Student: How does a nanobody grip a site where greasy side chains lie among charged ones? The target is a DUF995 domain-containing protein from Hyphomicrobiales.

Target sequence: MSGFRTLMLLGAIAGAVSTLSSGAEAAQSKMTKPPVDSTPLTSEELFKLYNNRSWIWKEGAGYFAVKQRQFNAWTAEGKGSYGLGHWFLTDPGKLCFKATWYAKAGNAIALTCFSHRKKGNVVFQKREPEGEWYAFKTAPASLSDEYRKVRPGDYVTARFNRVRTRLSQ

Starting nanobody: EVQLVESGGGVVQPGGSLRLSCAASGSTSNVFFMAWYRQAPGKQRELVALIFSSGRIDSADSVKGRFTISRVNAKDTVYLQMNSLRPEDTALYYCYMDQQFPRSAATYWGQGTLVTVSS

A model of the two together, with the target as the first chain:
Amino acid sequence: MSGFRTLMLLGAIAGAVSTLSSGAEAAQSKMTKPPVDSTPLTSEELFKLYNNRSWIWKEGAGYFAVKQRQFNAWTAEGKGSYGLGHWFLTDPGKLCFKATWYAKAGNAIALTCFSHRKKGNVVFQKREPEGEWYAFKTAPASLSDEYRKVRPGDYVTARFNRVRTRLSQ
Amino acid sequence: EVQLVESGGGVVQPGGSLRLSCAASGSTSNVFFMAWYRQAPGKQRELVALIFSSGRIDSADSVKGRFTISRVNAKDTVYLQMNSLRPEDTALYYCYMDQQFPRSAATYWGQGTLVTVSS
Repeated sequence: MSGFRTLMLLGAIAGAVSTLSSGAEAAQSKMTKPPVDSTPLTSEELFKLYNNRSWIWKEGAGYFAVKQRQFNAWTAEGKGSYGLGHWFLTDPGKLCFKATWYAKAGNAIALTCFSHRKKGNVVFQKREPEGEWYAFKTAPASLSDEYRKVRPGDYVTARFNRVRTRLSQ
Repeated sequence: EVQLVESGGGVVQPGGSLRLSCAASGSTSNVFFMAWYRQAPGKQRELVALIFSSGRIDSADSVKGRFTISRVNAKDTVYLQMNSLRPEDTALYYCYMDQQFPRSAATYWGQGTLVTVSS
């Protein structure tokens, strides 16, 4: 069960990492060290990046509500799942969400965190604990920026409700 | 645990002003930000303005230039100065506190104070 839950959540977020790998520097495909001379984002900077926004993944999406720090998500991977939980910000530069994921096979709690660092006008992101660093947000914006998929507003709750209803049947 | 008590709501004519206040008590040492939200009948609760413990502020576009959030020296009391009020500002106004901990967050709401803008 833990392998399925981990793979499912990684699958939903791995679309972002896969996109970066295809658009990232080829010589830096295994960047496990932070970018040289980068500094962690502050909690205030992270809050501005994610509050009241939906992160659209390859086969899912998650919503970061400011109200009560609620996190709602759905995935279409396999027979689908939905997640309910909360998000928080922690030093150094991490966005985390802890959610219970409900699927046909059962449910599980997972903690997912992403580290953020900046250098100049570029924000770099890494999935914790073992992901690679990639350019997340640039100025001027690039078509390969994963941040292009972090959209203002709630584009999640309607599909979340449909998935939840379908899985209760 | 934290308690938030709002005051300063009332009835005011269009173009008028009100000053809302929110007093926090309890375990306030880990405040990340305090905010004002509002909820009009039939609408979702929306962020009006926030102030971080650093003193940096942000506000909704719909109230920029008219509403100002502020804090007294301690992080236990915040204000919302509301100027040039319009009928669409009619709502229940809530104080909100966000506390940030190393691996979690806590959030608190006041019970709200009603602002009615009408002739």

Tutor: It must cover the nonpolar patches while giving nearby polar groups partners to replace water. The target presents Ser43, Glu44, Phe47 and Lys48 on a helix, Val66 to Arg69 on a loop, and Phe88 to Thr90 on a strand. Numbering is sequential along each chain, not an antibody scheme. However plausible, all these structures and binding effects are computed, not measured.

Student: With the starting nanobody as the reference, what about tyrosine 96 to glutamine and threonine 107 to asparagine, in CDR3?

Tutor: This mutant is expected to be a stronger binder and becomes the reference. Binder Tyr96 hydrogen-bonds to the backbone of target Val66 and Gln68, whereas glutamine only grazes Val66. Asn107 takes over those bonds and adds one from its own backbone to Gln68, where threonine merely packed. Its amide plausibly suits this loop's exposed backbone.

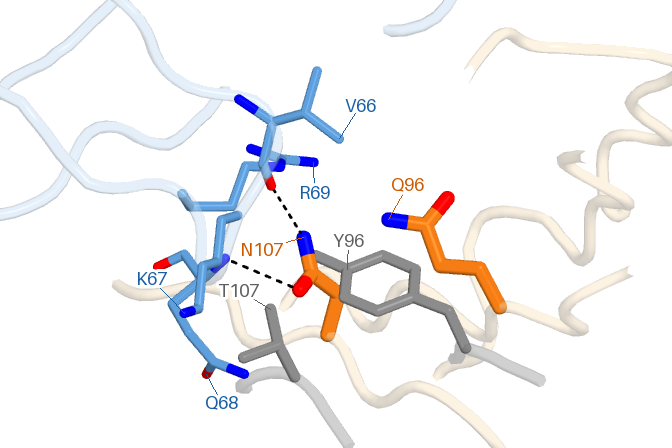
Tyrosine 96 to glutamine and threonine 107 to asparagine by target Val66 to Arg69, with old side chains gray, new ones orange and target residues blue. The close-ups each come from a single predicted structure, whose polar contacts are dashed; the discussion ignores those that don't recur across predictions.

Student: And phenylalanine 32 to leucine, arginine 103 to serine and asparagine 107 to aspartate?

Tutor: The mutant is far less likely to bind, by the model, and has no reliable placement. In the reference, CDR1's Phe32 spans target Ser43, Glu44, Phe47 and Leu89, and Arg103 lies against target Phe88. Both shrink, while aspartate cannot donate side-chain hydrogen bonds as Asn107 does. Any of these could matter.

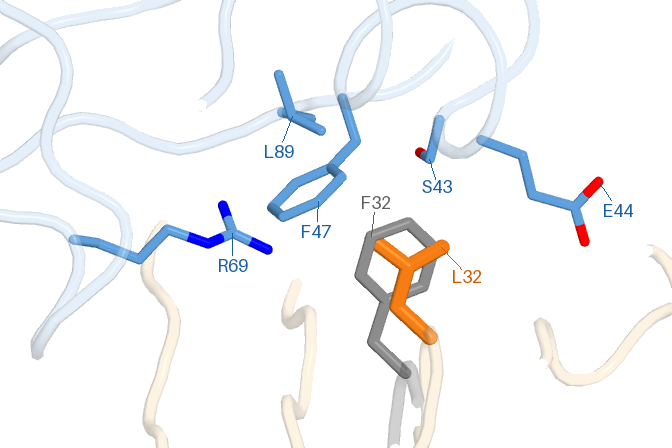
Phenylalanine 32 to leucine near target Ser43, Glu44, Phe47 and Leu89.

Student: Leucine 50 to methionine, arginine 103 to tyrosine and asparagine 107 to lysine?

Tutor: Together they are predicted to weaken binding greatly, leaving the docking uncertain. CDR2's Leu50 only brushes target Phe47, so I suspect the long, charged lysine more: it replaces a compact amide bonded to the target's loop.

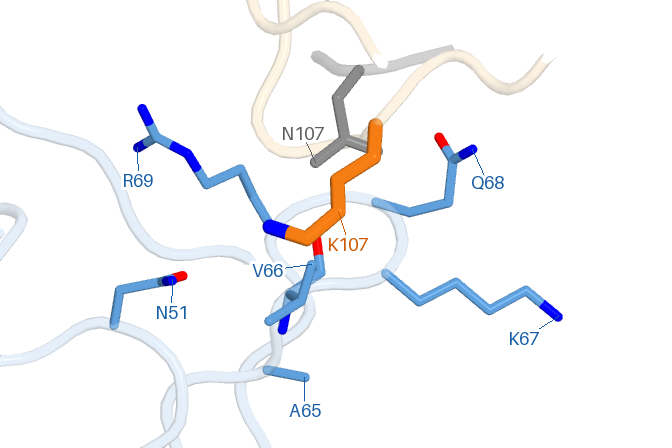
Asparagine 107 to lysine, overlaid on the reference pose, beside target Val66 to Arg69.

Student: Serine 54 to lysine, glutamine 100 to glutamate and arginine 103 to lysine?

Tutor: That is computed to be highly unfavorable, with no trustworthy complex. Binder Ser54 normally hydrogen-bonds to target Glu44, and Gln100 to target Arg69 and the Leu89 backbone. The new charges at 54 and 100 look complementary, but may not reproduce that geometry.

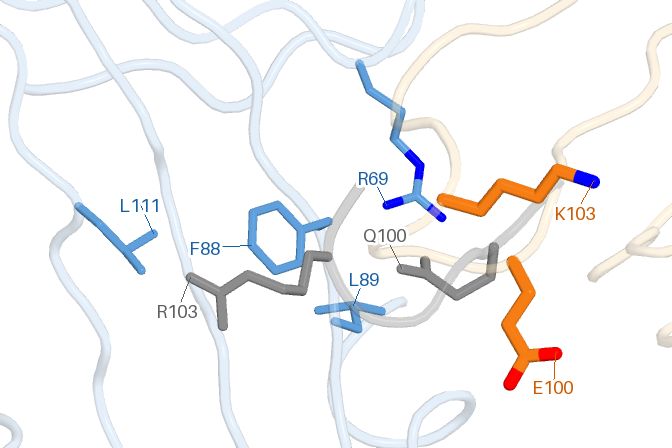
Glutamine 100 to glutamate and arginine 103 to lysine, overlaid on the reference pose, near target Arg69, Phe88 and Leu89.

Student: How about arginine 56 to serine, arginine 103 to tyrosine and serine 104 to glycine?

Tutor: These are predicted to strengthen binding, and the reference now includes all three. Yet CDR2's Arg56 gives up a salt bridge to target Glu44, and Tyr103 touches target Phe88 more lightly than arginine did. Position 104 skims Phe88 either way. The contacts don't explain the gain, though an exposed salt bridge can be worth little.

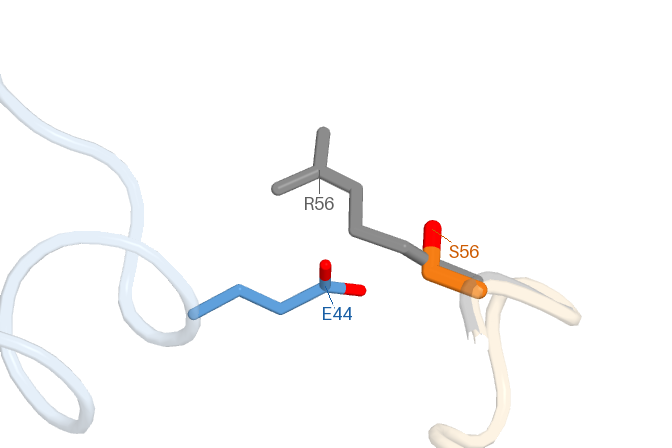
Arginine 56 to serine beside target Glu44.

Student: Proline 102 to glycine with tyrosine 103 to leucine?

Tutor: Expect a much weaker binder, by this prediction. Gly102 keeps the backbone hydrogen bond to target Thr90, and Leu103 packs more closely on target Phe88, so contacts don't account for it. Perhaps a second glycine near binder Gly104 leaves CDR3 too flexible.

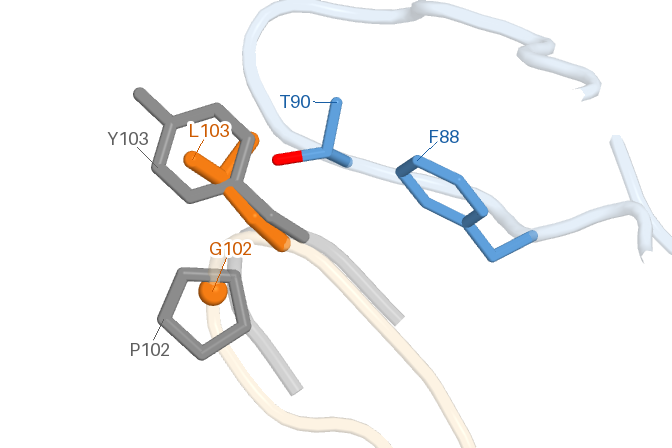
Proline 102 to glycine and tyrosine 103 to leucine near target Phe88 and Thr90.

Student: What if phenylalanine 33 goes to leucine, and phenylalanine 101 to leucine?

Tutor: The pair is computed to be very unfavorable. Leu33 in CDR1 still packs on target Phe47, but position 101 loses its faint contact with target Leu89. Binder Gln100 also loses its bond to target Arg69 and its packing on Leu89, and Pro102 releases target Thr90. One or both rings may help position CDR3.

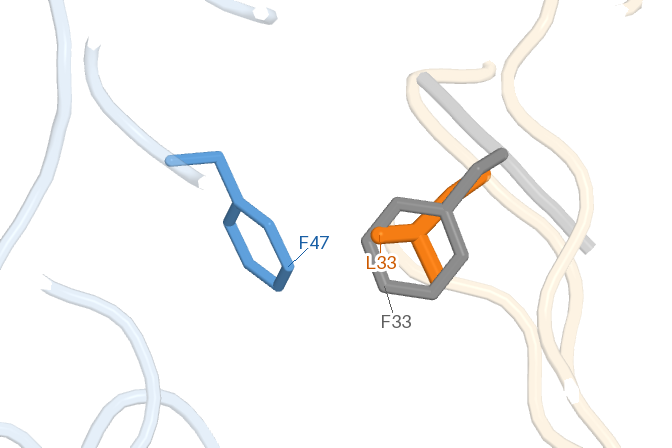
Phenylalanine 33 to leucine against target Phe47.

Student: Phenylalanine 32 to leucine, glutamine 96 to tyrosine and alanine 105 to serine?

Tutor: This mutant is less likely to bind, by the model. Leu32 holds the target's helix but no longer reaches target Leu89, and Ser105 mostly gives up alanine's packing on target Arg69. Tyr96 regains its backbone bonds while Asn107 loses one to target Gln68, suggesting that they compete for the same loop.

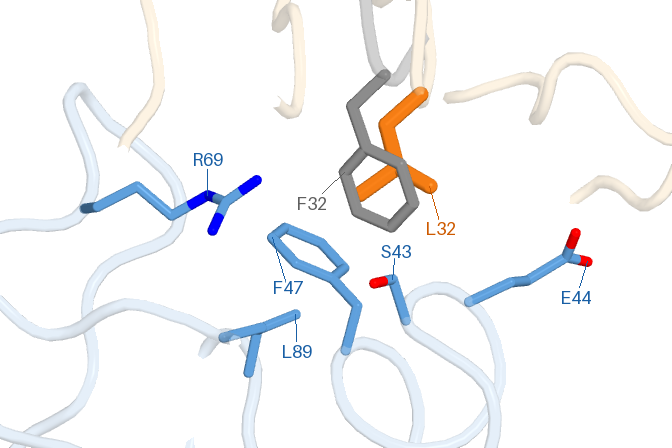
Phenylalanine 32 to leucine among target Ser43, Glu44, Phe47 and Leu89.

Student: In CDR2, leucine 50 to glycine and phenylalanine 52 to asparagine?

Tutor: They are predicted to weaken binding sharply, and no convincing arrangement emerges. Binder Phe52 covers target Glu44 and Phe47, with Leu50 nearby. Shrinking both probably strips the nonpolar cover from Phe47.

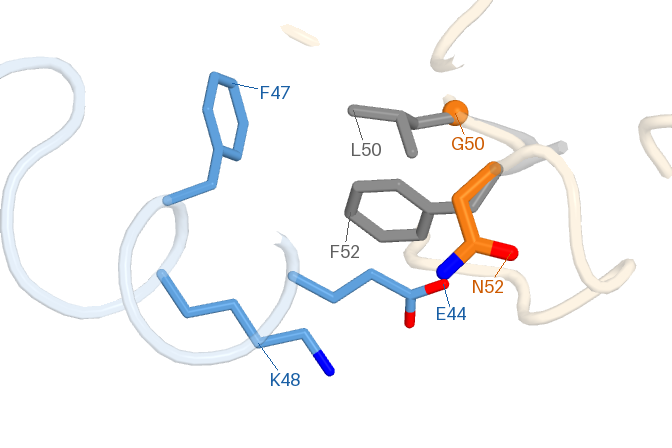
Leucine 50 to glycine and phenylalanine 52 to asparagine, overlaid on the reference pose, by target Glu44, Phe47 and Lys48.

Student: Phenylalanine 52 to arginine with asparagine 107 to leucine?

Tutor: A far weaker binder is expected, its position unresolved. Arginine could pair with target Glu44, but would bring positive charge near target Lys48. Leucine's side chain cannot make Asn107's hydrogen bonds to the target's loop.

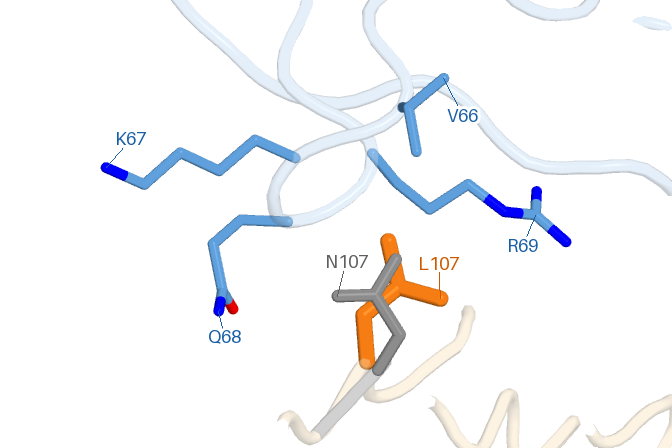
Asparagine 107 to leucine, overlaid on the reference pose, beside target Val66 to Arg69.

Student: Phenylalanine 52 to valine and glycine 104 to proline?

Tutor: By the model, binding becomes much less likely, with no dependable pose. Valine is nonpolar but may be too short to cover target Phe47, while proline could distort CDR3 beside target Phe88.

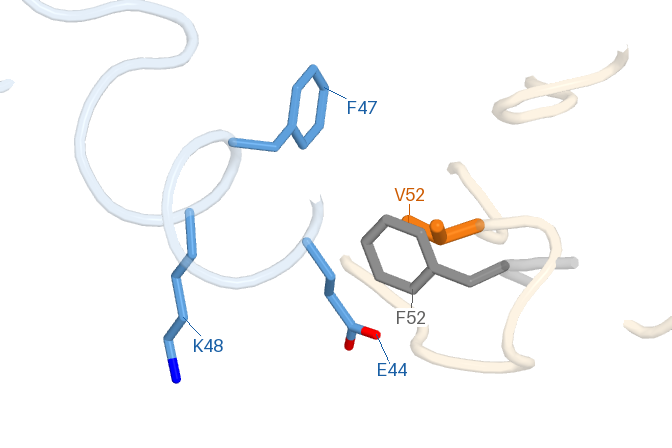
Phenylalanine 52 to valine near target Glu44, Phe47 and Lys48.

Student: Aspartate 98 to methionine, tyrosine 103 to lysine and glycine 104 to alanine?

Tutor: The combination is computed to be strongly unfavorable and cannot be placed with confidence. Positions 103 and 104 only skim target Phe88 in the reference. CDR3's Asp98, however, forms a salt bridge with target Arg69 that neutral methionine cannot, making it the likelier cause.

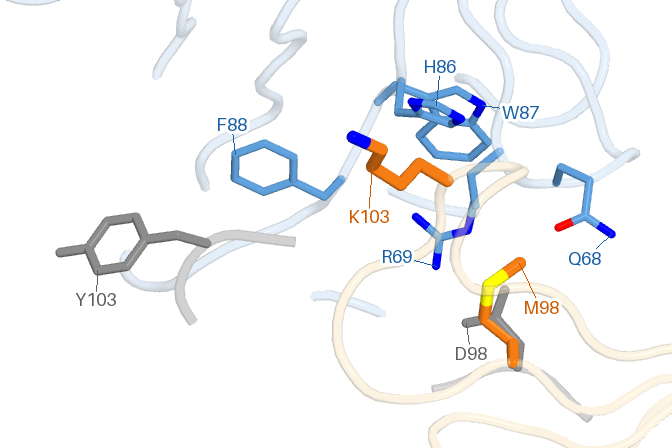
Aspartate 98 to methionine and tyrosine 103 to lysine, overlaid on the reference pose, near target Arg69 and Phe88.

Student: Aspartate 98 to tyrosine, glutamine 100 to leucine and asparagine 107 to serine?

Tutor: Binding is predicted to weaken severely, again without a credible complex. Target Arg69 is deprived of both its charged partner and its amide partner, and serine may fall short of the backbone that binder Asn107 reaches.

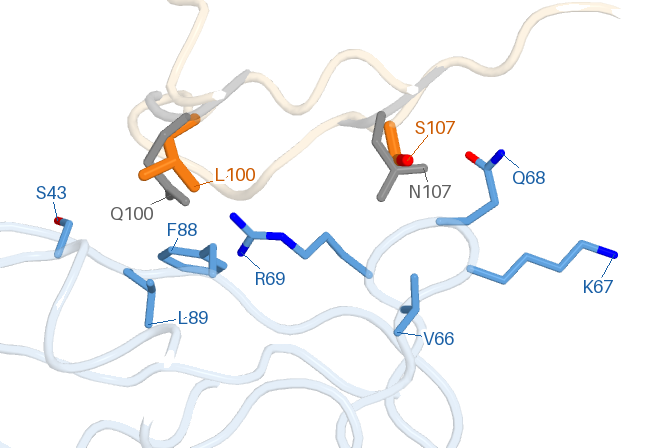
Glutamine 100 to leucine and asparagine 107 to serine, overlaid on the reference pose, near target Val66 to Arg69 and Leu89.

Student: Phenylalanine 32 to tryptophan, serine 54 to threonine and serine 56 to alanine?

Tutor: This one is expected to be a much weaker binder, with no settled orientation. Tryptophan may crowd the space Phe32 fills between the target's helix and strand. Near target Glu44, threonine adds a methyl beside a hydrogen bond, and alanine removes a hydroxyl.

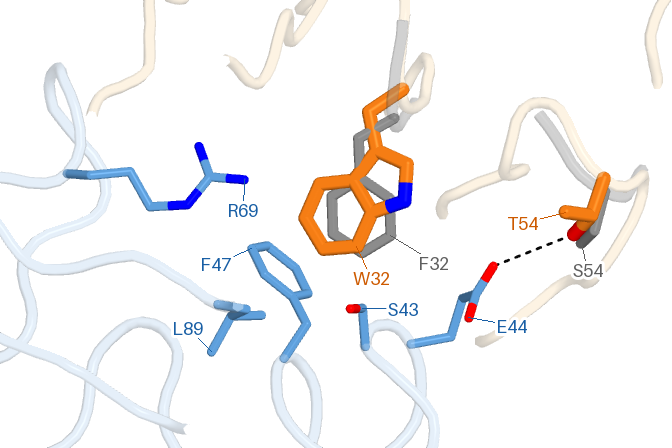
Phenylalanine 32 to tryptophan and serine 54 to threonine near target Ser43, Glu44, Phe47 and Leu89.

Student: Phenylalanine 33 to tryptophan, glutamine 96 to valine and proline 102 to serine?

Tutor: These are predicted to strengthen binding greatly, giving a new reference. Trp33 keeps the packing on target Phe47 and extends to target Val66. Val96 makes no lasting target contact, but may leave room for the larger ring. Ser102 preserves the backbone bond to target Thr90. Binder Phe52 gains target Lys48 and Ala105 gains target Phe88, although framework Arg45 sits near the like-charged target Lys67. No substitution can be credited alone.

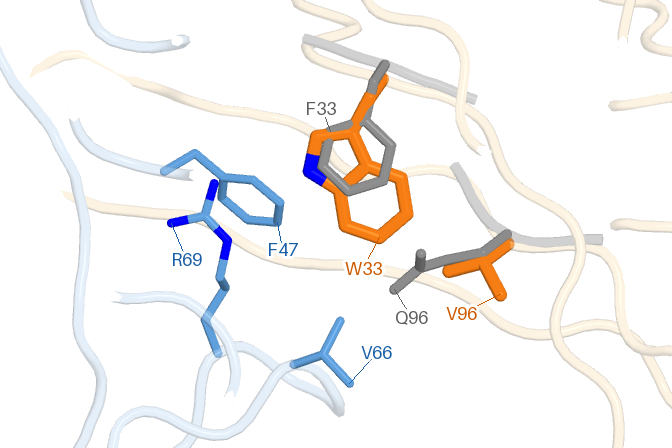
Phenylalanine 33 to tryptophan and glutamine 96 to valine near target Phe47, Val66 and Arg69.

Student: Which design comes out best overall?

Tutor: That one, computed to be far more favorable than the start, with a confidently modelled interface. It carries Trp33, Ser56, Val96, Ser102, Tyr103, Gly104 and Asn107.

Final nanobody: EVQLVESGGGVVQPGGSLRLSCAASGSTSNVFWMAWYRQAPGKQRELVALIFSSGSIDSADSVKGRFTISRVNAKDTVYLQMNSLRPEDTALYYCVMDQQFSYGAANYWGQGTLVTVSS

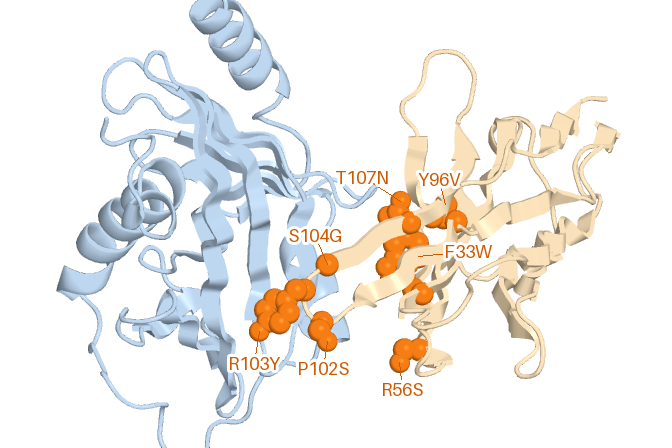
The final complex, with the target pale blue, the binder pale orange and side chains differing from the start as orange spheres.

Student: So what does this target want?

Tutor: The predictions favor aromatic cover around target Phe47, from binder Phe32, Trp33 and Phe52. Target Glu44 takes small hydroxyl partners, binder Ser54 and Ser56, while target Arg69 takes acidic Asp98 and neutral Gln100. Binder Asn107 supplies an amide for the target's loop backbone, position 102 bonds through its backbone to target Thr90, and Tyr103 and Ala105 rest on target Phe88.

Since substitutions come in groups, the cautions are inferences. The predictions discourage shrinking those aromatics, enlarging binder Phe32, removing target Arg69's partners, replacing binder Asn107, or placing glycine at 102 or proline at 104 in CDR3.